The target is the 5-oxoprolinase subunit PxpA from Flavobacteriales, or possibly one domain of it.

Target sequence: MNKNTKIDFNCDLGEGLDNEHLLMPYLSSCNIACGAHAGSVEVIDKVIELALSHGVKIGVHPSYPDKENFGRVVLEMTDVELHESLKDQLQLFKERAAMQDATIHHVKPHGALYNLIAVDEEKAVIVSKAVKAIFDDVKLYVPFNSKIEKVARDQGIEIIYEAFADRNYNDDLTLVSRSEPDATITDKEQVVTHVKRMFEESKVKTIQDNERDIKAETFCLHGDNEKAIEILKTLHQEFL

Starting minibinder sequence: MKKELYKAIVDTIDKYKAEWAKIDSKKEEGNVTEYVYFAYMGNEKKEFTVILTLENGKWTVEVKE

All structures and effects described here are computed, and none rests on a binding measurement.

## Variant 1

What do Glu19→Asp and Lys22→Ile do in the binder's first strand? Glu19 forms salt bridges with target Arg167 and Arg178, while Lys22 lies against target Val74 and Leu116.

The pair is predicted to impair binding severely, so the starting design remains the running best. No reliable binding pose emerges. Aspartate keeps the charge but may be too short to reach the arginines.

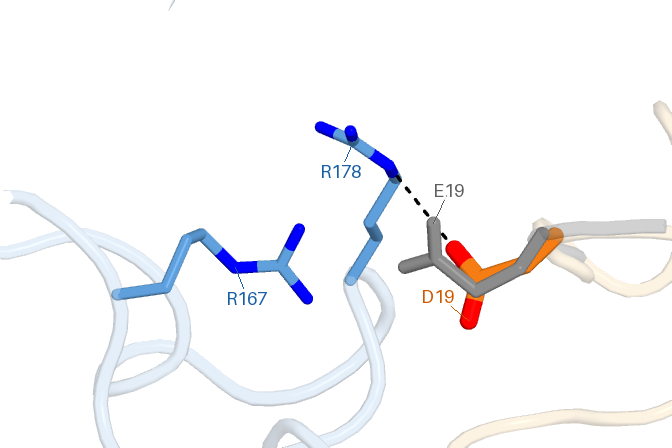
Glu19→Asp beside target Arg167 and Arg178, with the old side chain gray, the new one orange and target residues blue. Only one of the repeated predictions is pictured each time, with dashes for its possible hydrogen bonds; the description keeps to bonds found in a majority of the models.

## Variant 2

How does the binder take Lys17→Gly with Met41→Phe? Lys17, in a loop, rests on target Arg178 and Ser179; Met41, in the second strand, grazes target Ser177.

Binding is predicted to be greatly impaired, and the variant is dropped. Gly17 only skims target residues 177–179, and Phe41 still just grazes Ser177. Losing lysine's packing and loosening the loop may outweigh the contacts that binder Tyr6 and Lys26 gain with target Glu76.

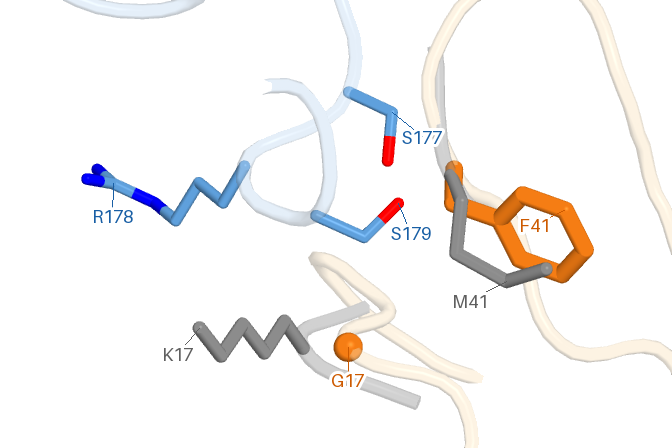
Lys17→Gly and Met41→Phe near target Ser177, Arg178 and Ser179.

## Variant 3

What follows from Ala18→Asn and Glu19→Met? Binder Ala18 sits in a loop without steady target contact, next to the glutamate that pairs with the target's arginines.

These mutations are predicted to impair binding sharply and are not kept. The binder cannot be placed with confidence. Methionine has length but no charge, so lost salt bridges are a plausible cause.

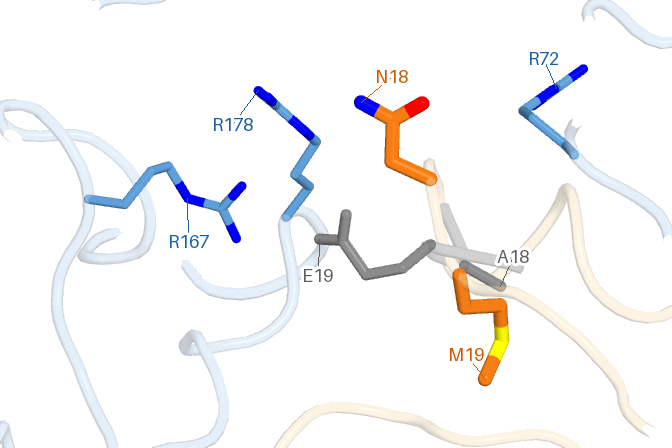
Glu19→Met and Ala18→Asn, with target Arg72, Arg167 and Arg178.

## Variant 4

What about Lys7→Tyr with Lys26→Met? Lys7, on the binder's helix, makes no lasting target contact, whereas Lys26, in the first strand, forms a salt bridge with target Glu76.

Predicted binding is heavily impaired, leaving the running best unchanged. The pose is uncertain. Methionine cannot form that salt bridge, though the new tyrosine could also be responsible.

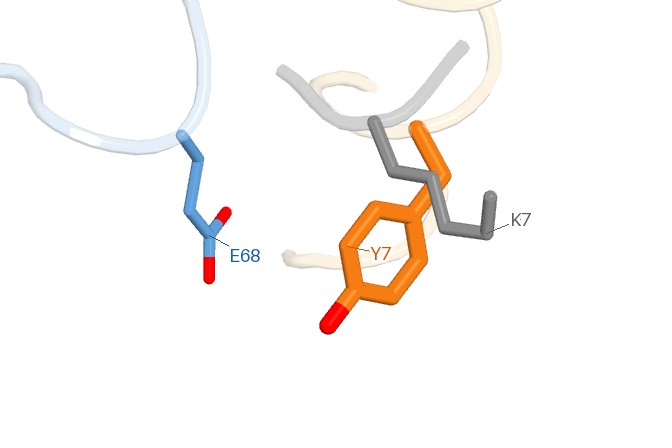
Lys7→Tyr near target Glu68.

## Variant 5

Do Ile9→Val and Tyr37→Lys matter? The binder's helical Ile9 packs against target Val73, and Tyr37, in its second strand, brushes target Val73 and Val74.

Together they are predicted to impair binding greatly and are discarded. Val9 still meets Val73, but Lys37 has no steady contact. Binder Lys22 leaves target Leu116, while binder Tyr6 and Ile23 gain contacts with target Glu76. A smaller side chain and a new charge may weaken the nonpolar surface facing the target's valines.

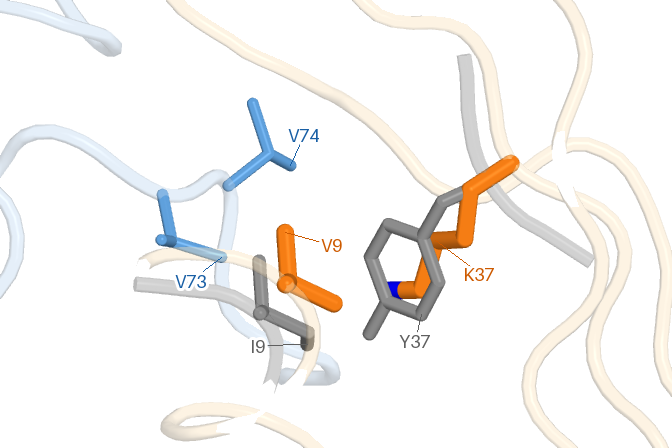
Ile9→Val and Tyr37→Lys beside target Val73 and Val74.

## Variant 6

What happens with Lys2→Arg and Glu19→Val? Lys2, at the start of the binder's helix, lightly touches target Glu76, and Glu19 pairs with target Arg167 and Arg178.

This combination is predicted to impair binding severely and is set aside. It has no dependable pose. Arginine preserves lysine's charge, so the likelier cause is valine, which offers the target's arginines no countercharge.

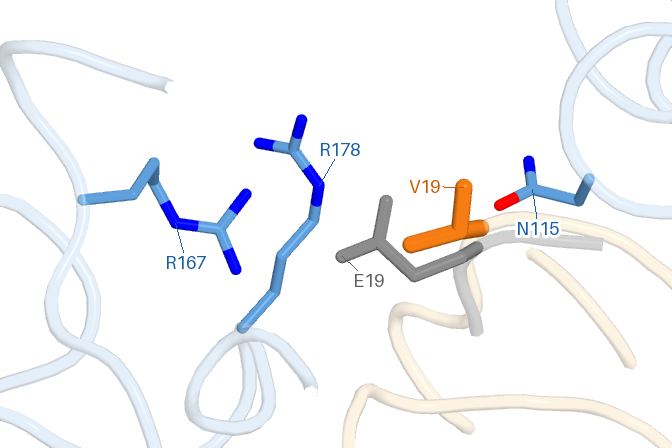
Glu19→Val, with target Asn115, Arg167 and Arg178.

## Variant 7

How do Lys7→His and Ala21→Met fare? Binder Lys7 has no regular partner, while the backbone of Ala21, in the first strand, hydrogen-bonds to the backbone of target Arg72 and Val74.

They are predicted to impair binding, and the starting design stays. Met21 keeps the backbone bonds, and binder Tyr6, Val10 and, faintly, His7 reach target Glu68. However, binder Ile9, Asp14 and Lys22 lose target Val73, Arg72 and Leu116, respectively. The helix may have shifted unfavorably, through either mutation.

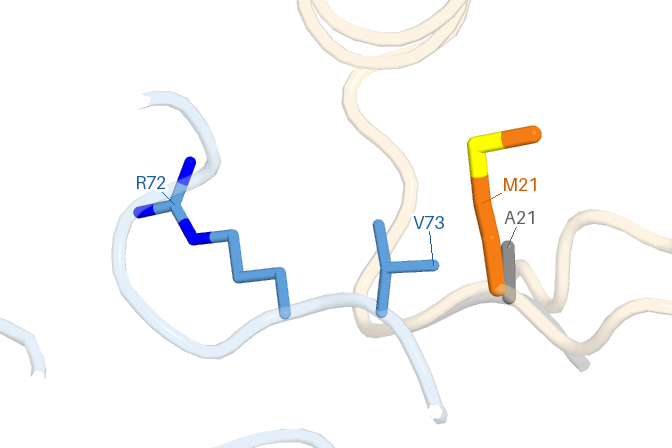
Ala21→Met beside target Arg72 and Val73.

## Variant 8

What is the effect of Lys3→Tyr with Ala18→Glu? The binder's helical Lys3 grazes target Glu68, and Ala18 has no steady target contact.

The prediction is a large impairment of binding, so neither is retained. No convincing pose is found. Lys3 may supply a loose electrostatic attraction, but such faint contacts do not explain the loss.

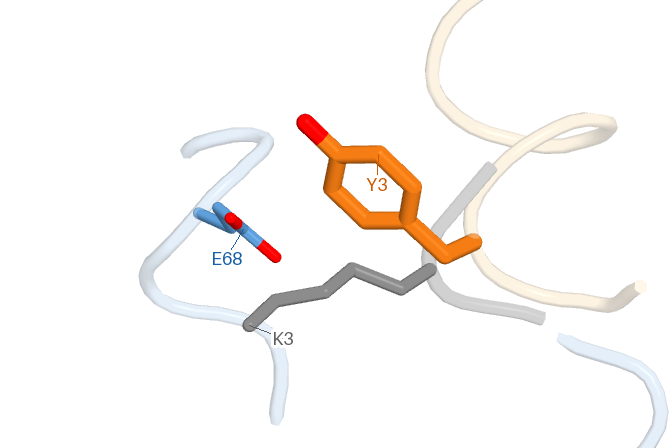
Lys3→Tyr near target Glu68.

## Variant 9

What comes of Lys2→Glu and Gly42→Lys? Binder Lys2 brushes target Glu76, and Gly42, in a loop, skims target Asn170, Thr174, Leu175 and Ser177.

Binding is predicted to be badly impaired, and both are dropped. The binder's placement is unreliable. Glu2 could repel Glu76, while lysine might crowd the target loop or disfavor a turn that glycine allows.

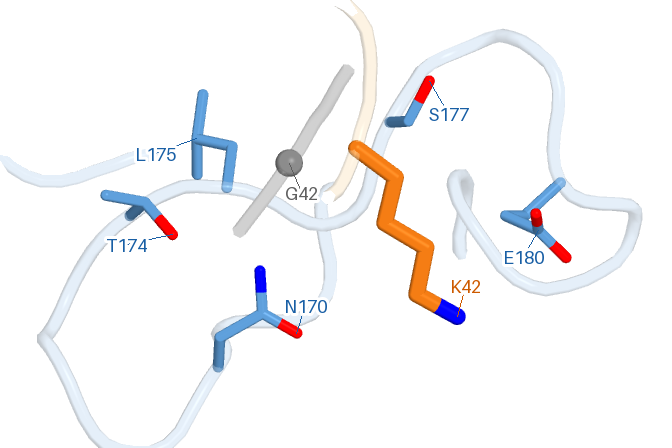
Gly42→Lys, with target Asn170, Thr174, Leu175, Ser177 and Glu180.

## Variant 10

How does the binder respond to Ala18→Lys and Ala21→Asp? Ala18 makes no lasting target contact, while Ala21 pairs its backbone with target Arg72 and Val74.

The variant is predicted to impair binding greatly and goes no further. It lacks a trustworthy pose. Aspartate is a poor strand former and is costly to bury, so it may disrupt the pairing.

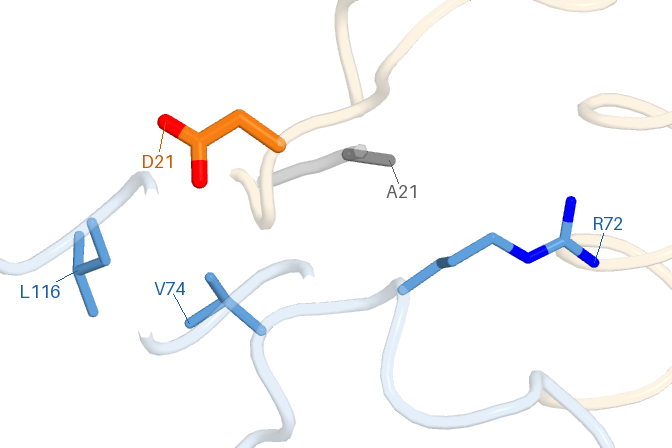
Ala21→Asp laid onto the earlier design's pose, with target Arg72, Val74 and Leu116.

## Variant 11

What do Trp20→Tyr and Asn43→Ser change? Trp20, in the binder's first strand, nestles against target Val74, Ala112, Asn115 and Leu116. Asn43, in a loop, touches target Asn170 and makes a backbone hydrogen bond to target Thr174.

A large predicted impairment of binding rules the pair out. Tyr20 loses Val74 and Leu116, and Ser43 keeps only the Thr174 bond. Binder Tyr6 gains contacts, but Ala21 loses its backbone pairing and Glu19 its packing on target Arg178. The smaller ring probably underfills the site, unsettling the strand.

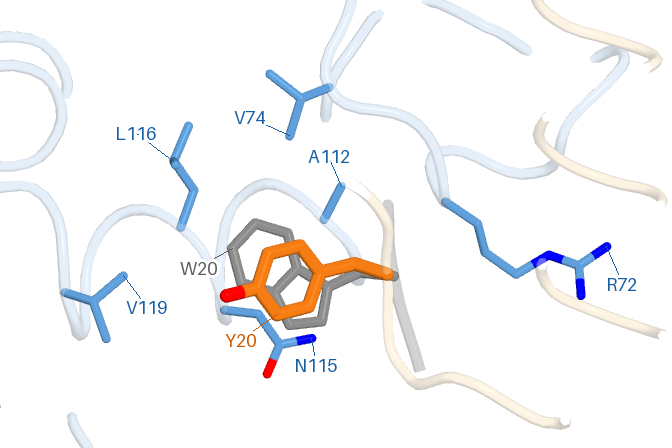
Trp20→Tyr among target Arg72, Val74, Ala112, Asn115, Leu116 and Val119.

## Variant 12

What happens when Lys3→Gln accompanies Glu19→Gln? Binder Lys3 lightly touches target Glu68, and Glu19 bridges to target Arg167 and Arg178.

Predicted binding is sharply impaired, and the running best stands. Gln3 has no steady contact and Gln19 merely grazes target Arg72, although binder Tyr37 now packs on target Val73. Glutamine nearly matches glutamate in shape, which suggests that the charge matters.

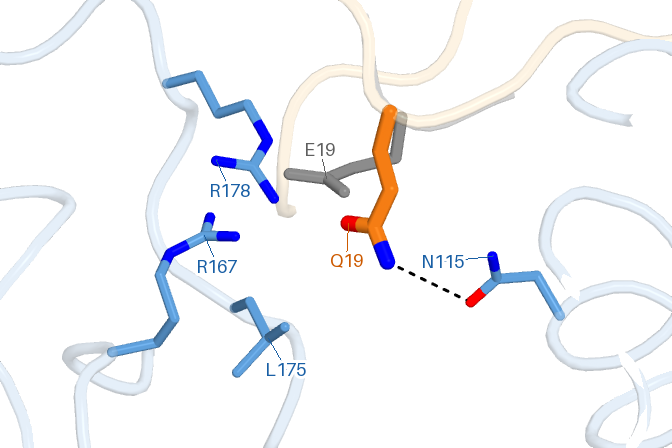
Glu19→Gln, with target Asn115, Arg167, Leu175 and Arg178.

## Variant 13

How about Lys3→Phe with Met41→Ser? These binder residues only brush the target, at Glu68 and Ser177 respectively.

The mutations are predicted to impair binding severely and are left behind. No pose is well supported, and the original contacts say little about why. Serine may remove nonpolar bulk that supports the binder's second strand.

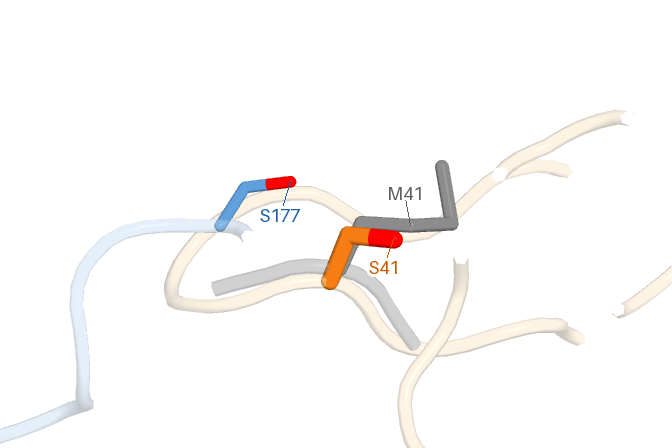
Met41→Ser near target Ser177.

## Variant 14

What results from Glu19→Met with Lys26→Gln? Both binder residues form salt bridges, Glu19 with target Arg167 and Arg178, and Lys26 with target Glu76.

Binding is predicted to be greatly impaired, so the variant is not adopted. Its pose is unresolved. Neutral side chains can sustain neither pairing, and the other Glu19 variants make that position the stronger suspect.

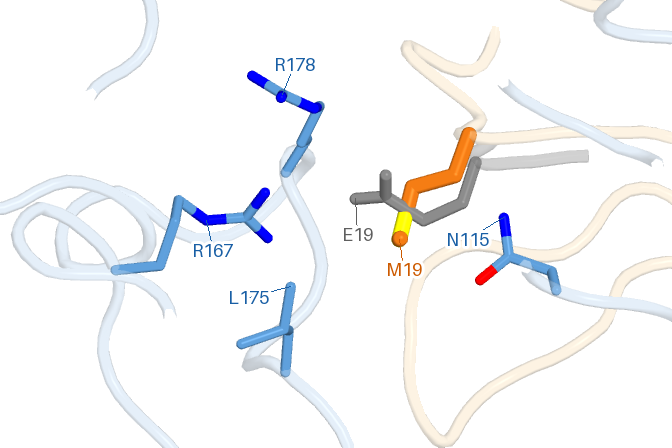
Glu19→Met, with target Asn115, Arg167, Leu175 and Arg178.

## Variant 15

What do Ala18→Ile and Asn43→Glu do to the binder's loops? Ala18 has no regular target partner, while Asn43 contacts target Asn170 and Thr174.

They are predicted to impair binding heavily, and the starting design still leads. The binder finds no clear placement. Glu43 might be repelled by target Asp172, or the loop may need a small residue at position 18.

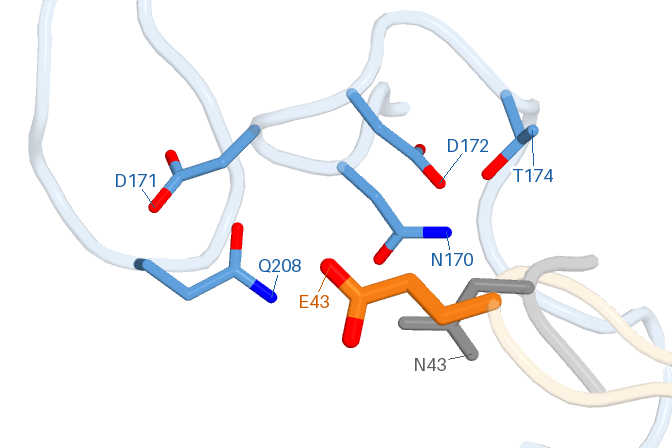
Asn43→Glu, with target Asn170, Asp171, Asp172, Thr174 and Gln208.

## Variant 16

How does Val10→Gly combine with Met41→Phe? Val10, on the binder's helix, packs against target Asn69, and Met41 grazes target Ser177.

The pair is predicted to improve binding and becomes the running best. Gly10 hardly touches Asn69, but Phe41 packs against Ser177. Binder Tyr6 gains hydrogen bonds involving its own backbone with target Asn69 and involving the backbone of target Glu76, while binder Asn43 loses its bond to Thr174.

Glycine may let the helix settle closer, though neither mutation can be credited alone. Since Phe41 also appeared in variant 2, Lys17→Gly now looks the likelier liability there.

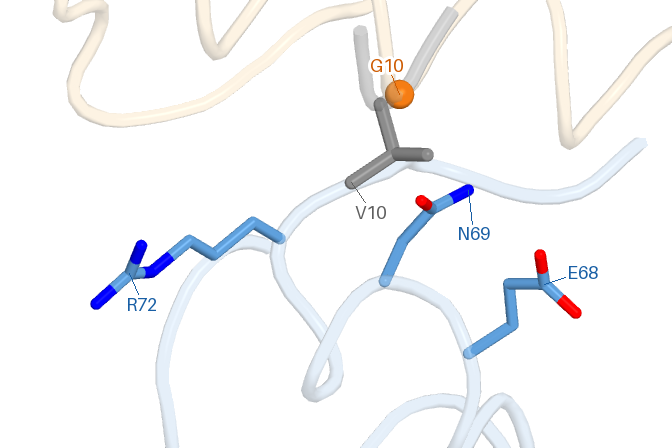
Val10→Gly beside target Glu68, Asn69 and Arg72.

## Variant 17

What do Tyr6→Asp and Ala21→Leu do to the new running best? Binder Tyr6 rests on target Leu75 and hydrogen-bonds with Asn69 and Glu76, while Ala21 pairs with the backbone of target Arg72 and Val74.

Predicted binding improves, and both are carried forward. Asp6 packs on target Glu68 and keeps the Asn69 bond, and Leu21 preserves the backbone pairing. Binder Ile13 reaches target Asn69, while Ile23 packs on target Val73 and forms a backbone bond with Val74. Binder Ile9 loses Val73, and Lys2 and Lys26 lose salt bridges to Glu76.

The extended strand pairing may outweigh these losses, but the mutations' separate roles are unresolved.

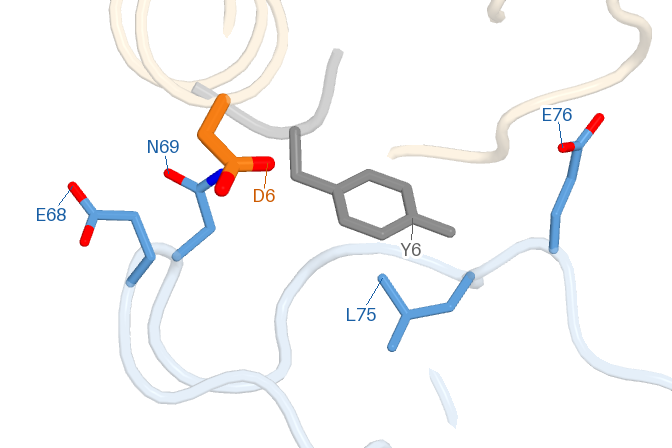
Tyr6→Asp, with target Glu68, Asn69, Leu75 and Glu76.

## What the predictions favor

The overall best is variant 17, carrying Tyr6→Asp, Val10→Gly, Ala21→Leu and Met41→Phe. It has a confidently modelled interface and is predicted to bind far better than the starting design.

Final sequence: MKKELDKAIGDTIDKYKAEWLKIDSKKEEGNVTEYVYFAYFGNEKKEFTVILTLENGKWTVEVKE

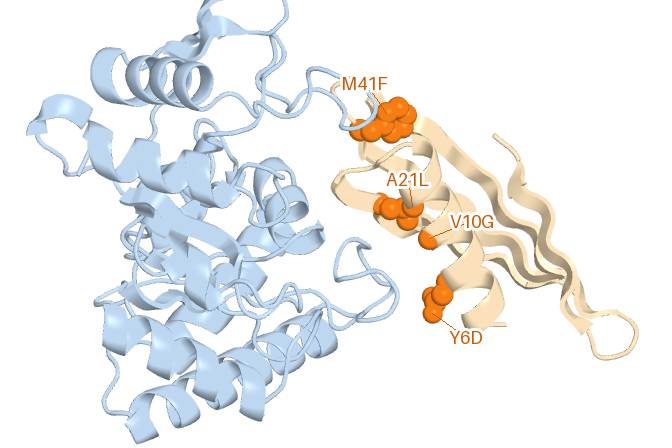
The final complex, with the target pale blue, the binder pale orange and side chains that differ from the start as orange spheres.

The predictions favor a binder strand whose positions 21 and 23, here leucine and isoleucine, pair with the backbone of target residues 72–74. Tryptophan at 20 fills the largely nonpolar site formed by target Val74, Ala112, Asn115 and Leu116, with binder Lys22 also covering Val74. Glutamate at 19 supplies both reach and charge for target Arg167 and Arg178, and the long side chain of Lys17 rests on target Arg178 and Ser179.

On the binder's helix, small residues at 6 and 10 appear to suit the target's Glu68–Asn69 loop, with Ile13 packing on target Asn69 and Arg72. Phenylalanine is accommodated at 41, and salt bridges to target Glu76 seem dispensable.

Because every mutation came with a partner, the cautions are inferences. The predictions argue against shortening or neutralizing Glu19, shrinking Trp20, replacing Lys17 with glycine or putting aspartate at 21. They also favor leaving Lys3 and Ala18 alone, since every variant that changed them is predicted to bind far worse despite their minimal contact with the target.